# Mutating a nanobody against a DUF968 protein

The target is a DUF968 domain-containing protein from Gammaproteobacteria.

Target sequence: MQGGKAPTAAQRRWHQWLRDQGCACCGMPAEIHHCVGSTGKHRKVWIGQDFTIPLCPRHHRHEASIDKNTAQFVTEYYGSPRDIGRRGMEKLIFAGLVAHYRRMRGELPCSAEVLAAIEDWHR

Starting nanobody, numbered sequentially along the chain: DVQLVESGGGLVQPGGSLRLSCAASGFTSSITRMGWFRQAPGKEREFIGAIMVSGGLTFYAVSVKGRFTISRDNSKNTLYLQMNSLRPEDTAVYYCAAIVYDGGTGSKKKYWGQGTLVTVSS

Folding the sequences together gives this model.
Amino acid sequence: MQGGKAPTAAQRRWHQWLRDQGCACCGMPAEIHHCVGSTGKHRKVWIGQDFTIPLCPRHHRHEASIDKNTAQFVTEYYGSPRDIGRRGMEKLIFAGLVAHYRRMRGELPCSAEVLAAIEDWHR
Amino acid sequence: DVQLVESGGGLVQPGGSLRLSCAASGFTSSITRMGWFRQAPGKEREFIGAIMVSGGLTFYAVSVKGRFTISRDNSKNTLYLQMNSLRPEDTAVYYCAAIVYDGGTGSKKKYWGQGTLVTVSS
Repeated sequence: MQGGKAPTAAQRRWHQWLRDQGCACCGMPAEIHHCVGSTGKHRKVWIGQDFTIPLCPRHHRHEASIDKNTAQFVTEYYGSPRDIGRRGMEKLIFAGLVAHYRRMRGELPCSAEVLAAIEDWHR
Repeated sequence: DVQLVESGGGLVQPGGSLRLSCAASGFTSSITRMGWFRQAPGKEREFIGAIMVSGGLTFYAVSVKGRFTISRDNSKNTLYLQMNSLRPEDTAVYYCAAIVYDGGTGSKKKYWGQGTLVTVSS
């Protein structure tokens, strides 16, 4: 696939592991939220299929979701919208899941280059 | 019937450490997430970190990552915040929060503690 469109086998394993963790907000069965879209790229590094977090349909797509009501979502789970915006929240959740993956699996879910690009990402 | 009670706040010198506790009572099921927030005078409430009760997944704000550690004692329903390398800008009232989901009704309720003051000053 052209870098970031369709997931690689490693990215599919990462996505399935994320779904197995459940929603980062409530623990209910989760789907994959692409924080910058599946074709996202930063500093010439494809990050779209790696910069992903697990959210249930309520928190991913519905009226009180990260997409539909970001301010309420942030306030409810992660603090003031002024202080941690959507970008900060997505990075915070992602970093926690990467650390958890490493603890459980003994390896990183993607390359150090991709992780560095995600850490550097901002709007 | 639900209570969150913070303790462990106090005065500490820069570079020092404190451990905050948050005792949860009156809830026996459906706590899905617990966390810490803080509020300095004249500022908005700031997220510090959280733990997902199932699986122990933790999240931290950038301002405290590497210095603060969240843990939970499942047997005592107690949340902890270990704060190391404290700085004057960490001075704030620290609040414990808990999210309870009722899976049967899909309802969610958020609870806050009363707060405990941490002052970092020489």

All structures and binding outcomes here are a model's predictions, not measurements.

## I99Y

Binder I99, in CDR3, rests against target Y77. What happens when it becomes tyrosine?

Predicted affinity is higher, and this design becomes the reference, on which further mutations are made and against which they are judged. Y99 keeps the contact with target Y77 and adds a hydrogen bond to the backbone of target E76. That polar anchor probably accounts for the gain.

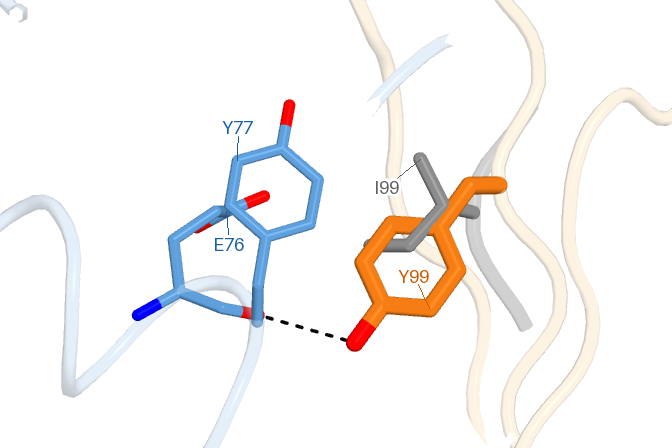
I99Y, with the old side chain in gray, the new one in orange, and target E76 and Y77 in blue. Throughout, dashed lines are the polar contacts of just the one model drawn; the description keeps to bonds found in a majority of the models.

## Y99F

Binder Y99 touches target Y77 and bonds to the E76 backbone. How does phenylalanine, the same ring without the hydroxyl, compare?

It makes a poorer predicted binder, so Y99 stays. F99 still lies against target Y77, but the backbone bond is gone. Isoleucine also lacks this bond, which suggests that tyrosine's advantage comes from its hydroxyl.

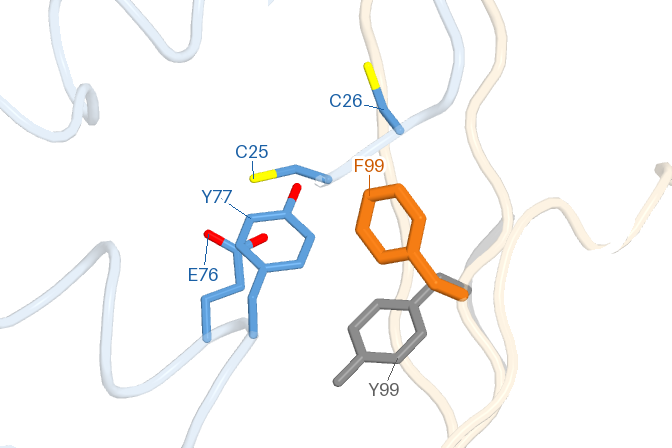
Y99F beside target C25, C26, E76 and Y77.

## R33G + Y99R

Binder R33, in CDR1, hydrogen-bonds to the backbone of target A24 and Y77 and to the side chain of Y78, and leans on both tyrosines. Binder Y99 meets target E76 and Y77. What if position 33 becomes glycine and position 99 arginine?

The design is far less likely to bind, by the model, and the reference stands. No reliable binding arrangement emerges. Losing both sets of hydrogen bonds is a plausible cause, though the two mutations cannot be separated here.

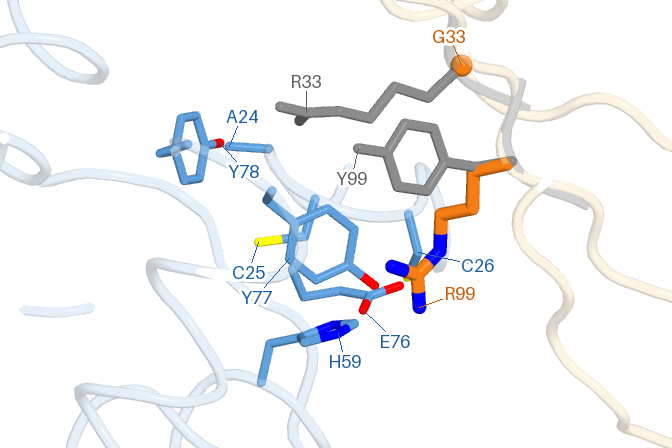
R33G + Y99R laid onto the reference's pose, near target A24, E76, Y77 and Y78.

## G106S

Binder G106, in CDR3, only grazes target R58. Does a serine there make a difference?

Predicted affinity is essentially unchanged, and the reference keeps glycine. S106 finds no lasting partner on the target, which may be why it matters so little. Elsewhere, binder F59 gains contact with target G96 and binder K108 forms a salt bridge with target E76, without evident benefit.

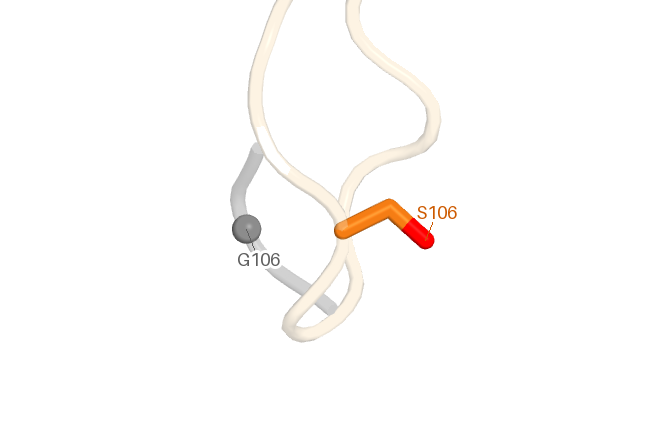
G106S, with the old binder laid onto the new pose and no target residue near enough to draw.

## R33F

Binder R33 both touches target Y77 and Y78 and hydrogen-bonds to them and to A24. How does an aromatic phenylalanine fare in its place?

The mutation is predicted to diminish binding sharply, and R33 is retained. The model cannot place this nanobody on the target with confidence. A phenyl ring can sit against tyrosines but cannot supply arginine's hydrogen bonds, so those bonds seem central.

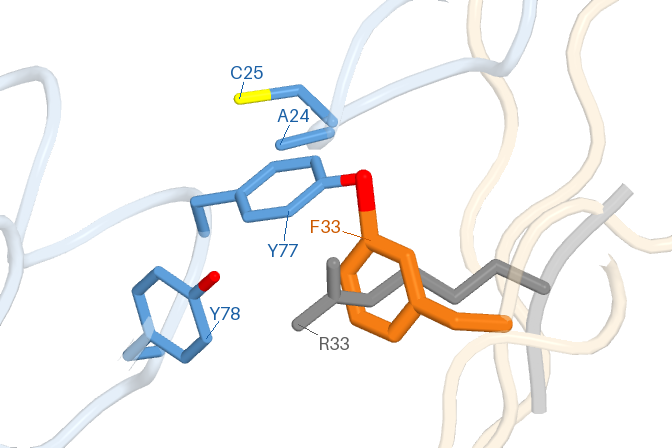
R33F with target A24, C25, Y77 and Y78.

## F59L

Binder F59, in CDR2, sits on a nonpolar patch formed by target A24, L92 and I93. What does the smaller leucine do there?

It is expected to help, and L59 enters the reference. Leucine keeps target L92 and I93 while trading A24 for Y78. Its branched shape may suit the patch better in this design while preserving the hydrophobic contact.

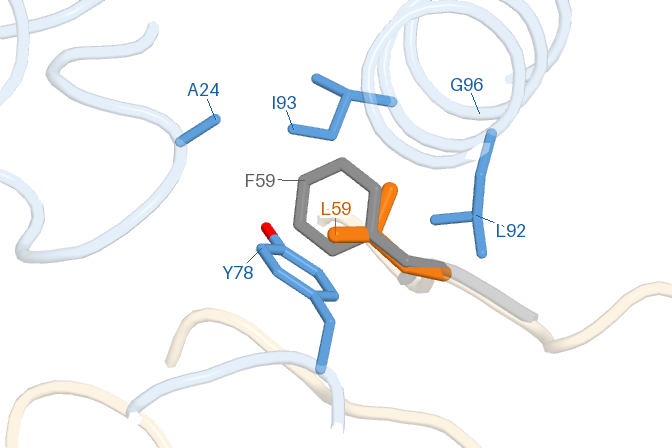
F59L among target A24, Y78, L92, I93 and G96.

## K108D

Binder K108, in CDR3, lies against target E76 and forms a salt bridge with it. What follows from reversing its charge with aspartate?

The result is a better predicted binder and the new reference. D108 forms a salt bridge with target R58, hydrogen-bonds to H59 and Y77, and touches Y77. Nearby, binder R33 gains a bond to the target C25 backbone, while binder Y101 loses contact with target C26. The gain may come from the new polar contacts or from removing a positive charge near target R58.

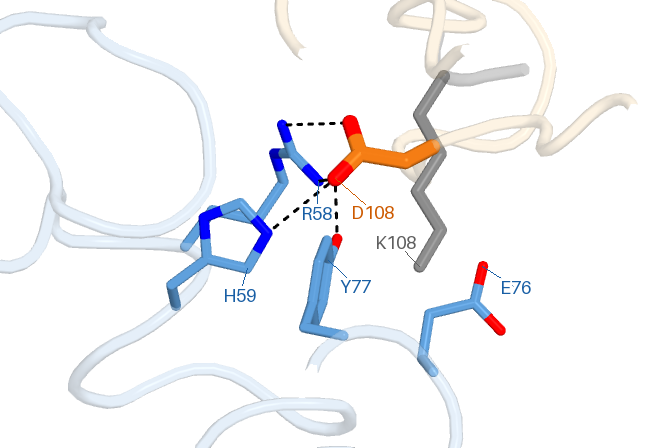
K108D with target R58, H59, E76 and Y77.

## S54R + S107T

Binder S54 in CDR2 just brushes target G27, and binder S107 in CDR3 has equally faint contact with target R58. What do arginine at 54 and threonine at 107 do together?

The pair is predicted to boost binding, and both are carried forward. R54 settles against target G27 and M28, whereas T107 still hardly reaches R58. Arginine's longer reach is a possible explanation, but neither mutation is tested alone.

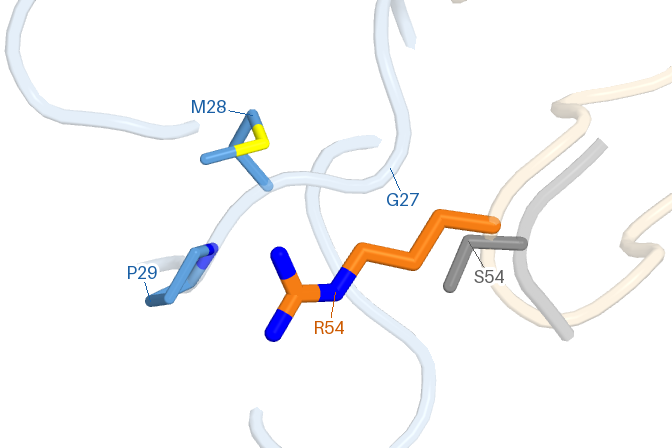
S54R beside target G27, M28 and P29.

## R33L

Binder R33 now bonds to the backbone of target A24, C25 and Y77 and to the Y78 side chain. What is the effect of a compact, nonpolar leucine?

Predicted affinity is much lower, so arginine stays. L33 touches only target C25 and makes no hydrogen bonds to the target. Binder M52 also loses target C25 and C26, and binder K110 loses its salt bridge to target E76, suggesting that R33 helps seat the surrounding interface.

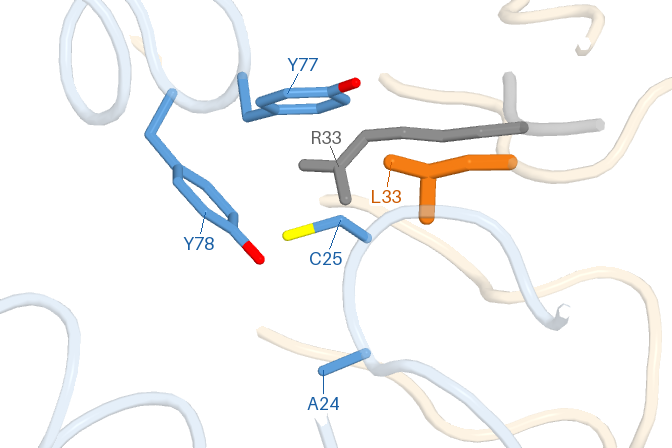
R33L near target A24, C25, Y77 and Y78.

## G55N

Binder G55, in CDR2, has no consistent contact with the target. What does adding an asparagine side chain do?

It is expected to hurt, and the reference keeps G55. Yet N55 hydrogen-bonds to the backbone of target Q21, and binder L57 gains contact with target H100. These contacts do not explain the decline.

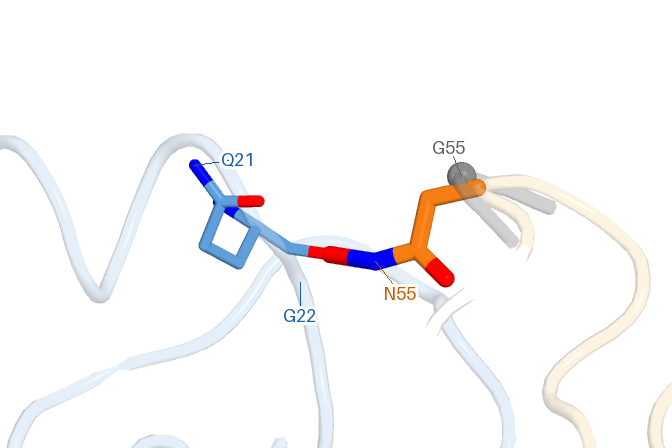
G55N beside target Q21 and G22.

## L59R + Y99F

Binder L59 contacts target Y78, I93 and G96, while binder Y99 touches target E76 and Y77 and bonds to the E76 backbone. How does arginine at 59 combine with phenylalanine at 99?

This is a far poorer predicted binder, and neither mutation is kept. The modelled complex is too uncertain to read contacts from. Y99F alone is unfavorable in an earlier design, and a charge on the nonpolar patch plausibly adds to the cost, though L59R is not tested separately.

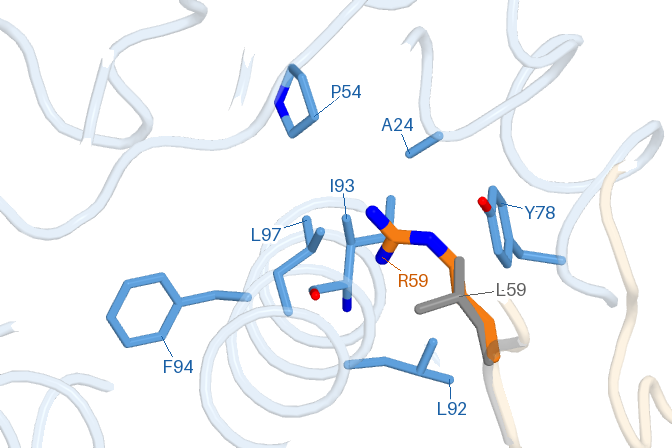
L59R laid onto the reference's pose, among target A24, Y78, L92, I93 and L97.

## R33M

Binder R33 reaches target A24, C25, Y77 and Y78 through hydrogen bonds. How does methionine, also long and flexible but uncharged, compare?

By the model, binding becomes much less likely, and the reference is unchanged. M33 touches target Y77 without any of those bonds, and binder K110 again loses its salt bridge to target E76. Taken with phenylalanine and leucine, this implies that the site needs arginine's hydrogen-bonding tip more than bulk.

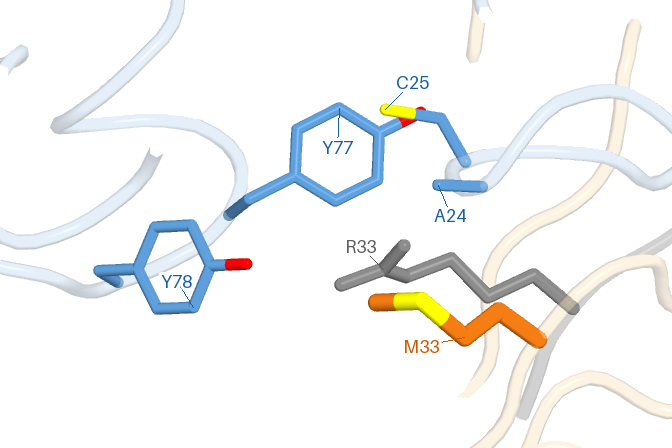
R33M with target A24, C25, Y77 and Y78.

## D108Q

Binder D108 pairs with the charge of target R58 and bonds to target H59 and Y77. What happens with neutral glutamine?

Predicted affinity stays about level, and D108 remains. Q108 keeps the hydrogen bond to target Y77 and touches C26, while binder G55 and L57 gain contacts with target H100. The salt bridge therefore looks dispensable, although the new contacts may be compensating for it.

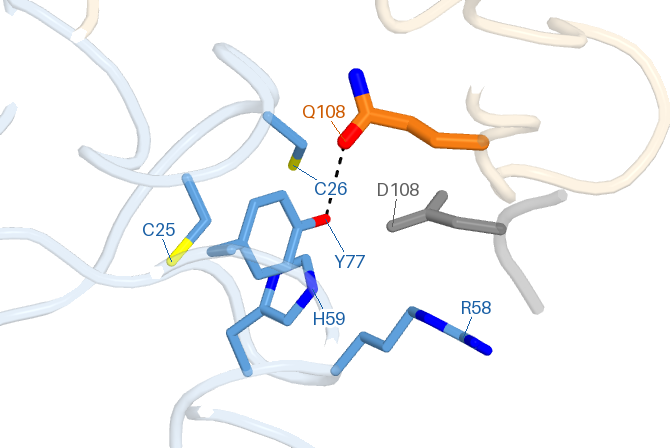
D108Q among target C25, C26, R58, H59 and Y77.

## M52F

Binder M52, in CDR2, lies along the target loop from A24 to G27. What does phenylalanine do against this loop?

The mutation is predicted to diminish binding, so methionine is kept. F52 touches only target A24, and binder R54 loses target G27. Gains elsewhere, including a bond from binder T32 to the target C26 backbone, do not make up the difference. A rigid ring probably follows the loop less well than a flexible chain.

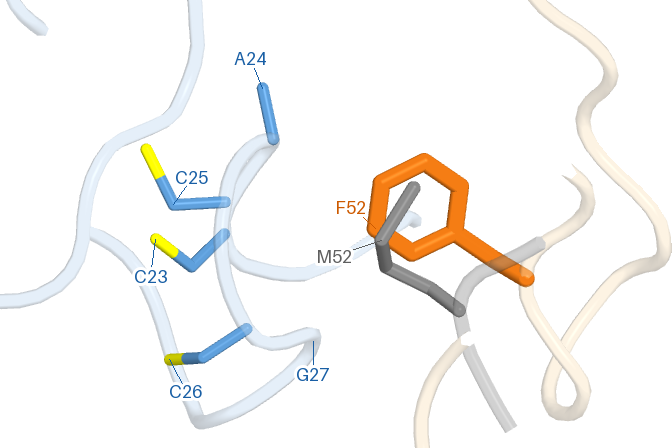
M52F along target C23, A24, C25, C26 and G27.

## T32R + G55N + L59F

Binder T32, in CDR1, touches target C26, binder G55 has no stable partner, and binder L59 meets target Y78, I93 and G96. What comes of changing them to arginine, asparagine and phenylalanine together?

Predicted affinity is higher, and all three join the reference. R32 only skims target C26 and M28. N55 hydrogen-bonds to target Q21 and, through its own backbone, to H100. F59 covers target A24, L92, I93 and G96, and binder R54 gains a bond to the target Q21 backbone.

In earlier single comparisons, N55 trails glycine and F59 trails leucine. Their effects may depend on their neighbors, and no one mutation can take the credit.

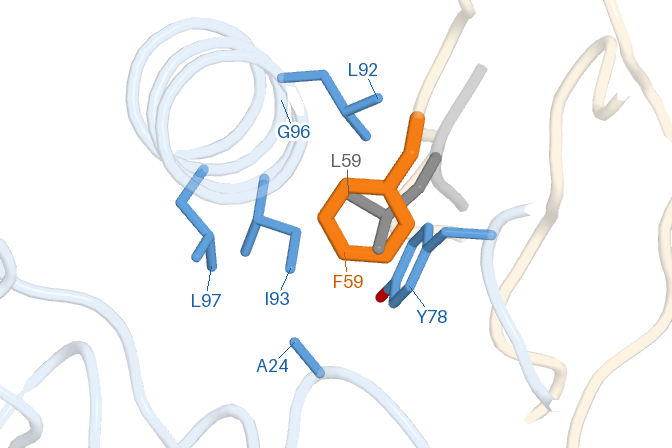
L59F among target A24, Y78, L92, I93, G96 and L97.

## The resulting nanobody

The best design overall carries T32R + S54R + G55N + I99Y + S107T + K108D, with position 59 back at phenylalanine. It is a far better predicted binder than the start, and its interface is modelled with confidence.

Final sequence: DVQLVESGGGLVQPGGSLRLSCAASGFTSSIRRMGWFRQAPGKEREFIGAIMVRNGLTFYAVSVKGRFTISRDNSKNTLYLQMNSLRPEDTAVYYCAAYVYDGGTGTDKKYWGQGTLVTVSS

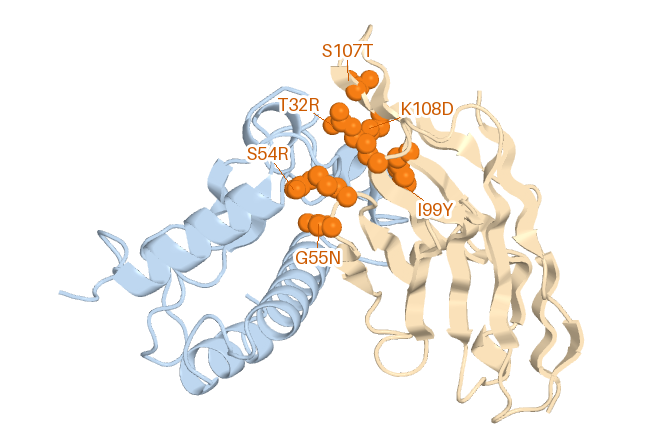
The whole final complex, with the target in pale blue, the binder in pale orange, and side chains that differ from the start as orange spheres.

## What this target wants from a binder

The predictions favor hydrogen-bond donors that reach the target's backbone. Binder R33 is the clearest case, bonding to target A24 and Y77 as well as the Y78 side chain. Tyrosine is preferred at binder position 99, where it touches target Y77 and bonds to the E76 backbone. At binder position 108, aspartate does better than lysine and glutamine does about as well as aspartate, both bonding to target Y77.

They also favor flexible methionine at binder position 52, against the target loop around A24 and C26, and leucine or phenylalanine at 59, depending on context, against target L92 and I93. Binder R54 and N55 extend the interface to target D20 and Q21, but are supported only as parts of combinations. Binder E44, F47, L57 and K110 also contact the target, with their preferences untested.

The predictions argue most strongly against nonpolar replacements for binder R33. They also disfavor removing the Y99 hydroxyl, placing phenylalanine at 52, making G55N alone and, less certainly, putting a charge at 59.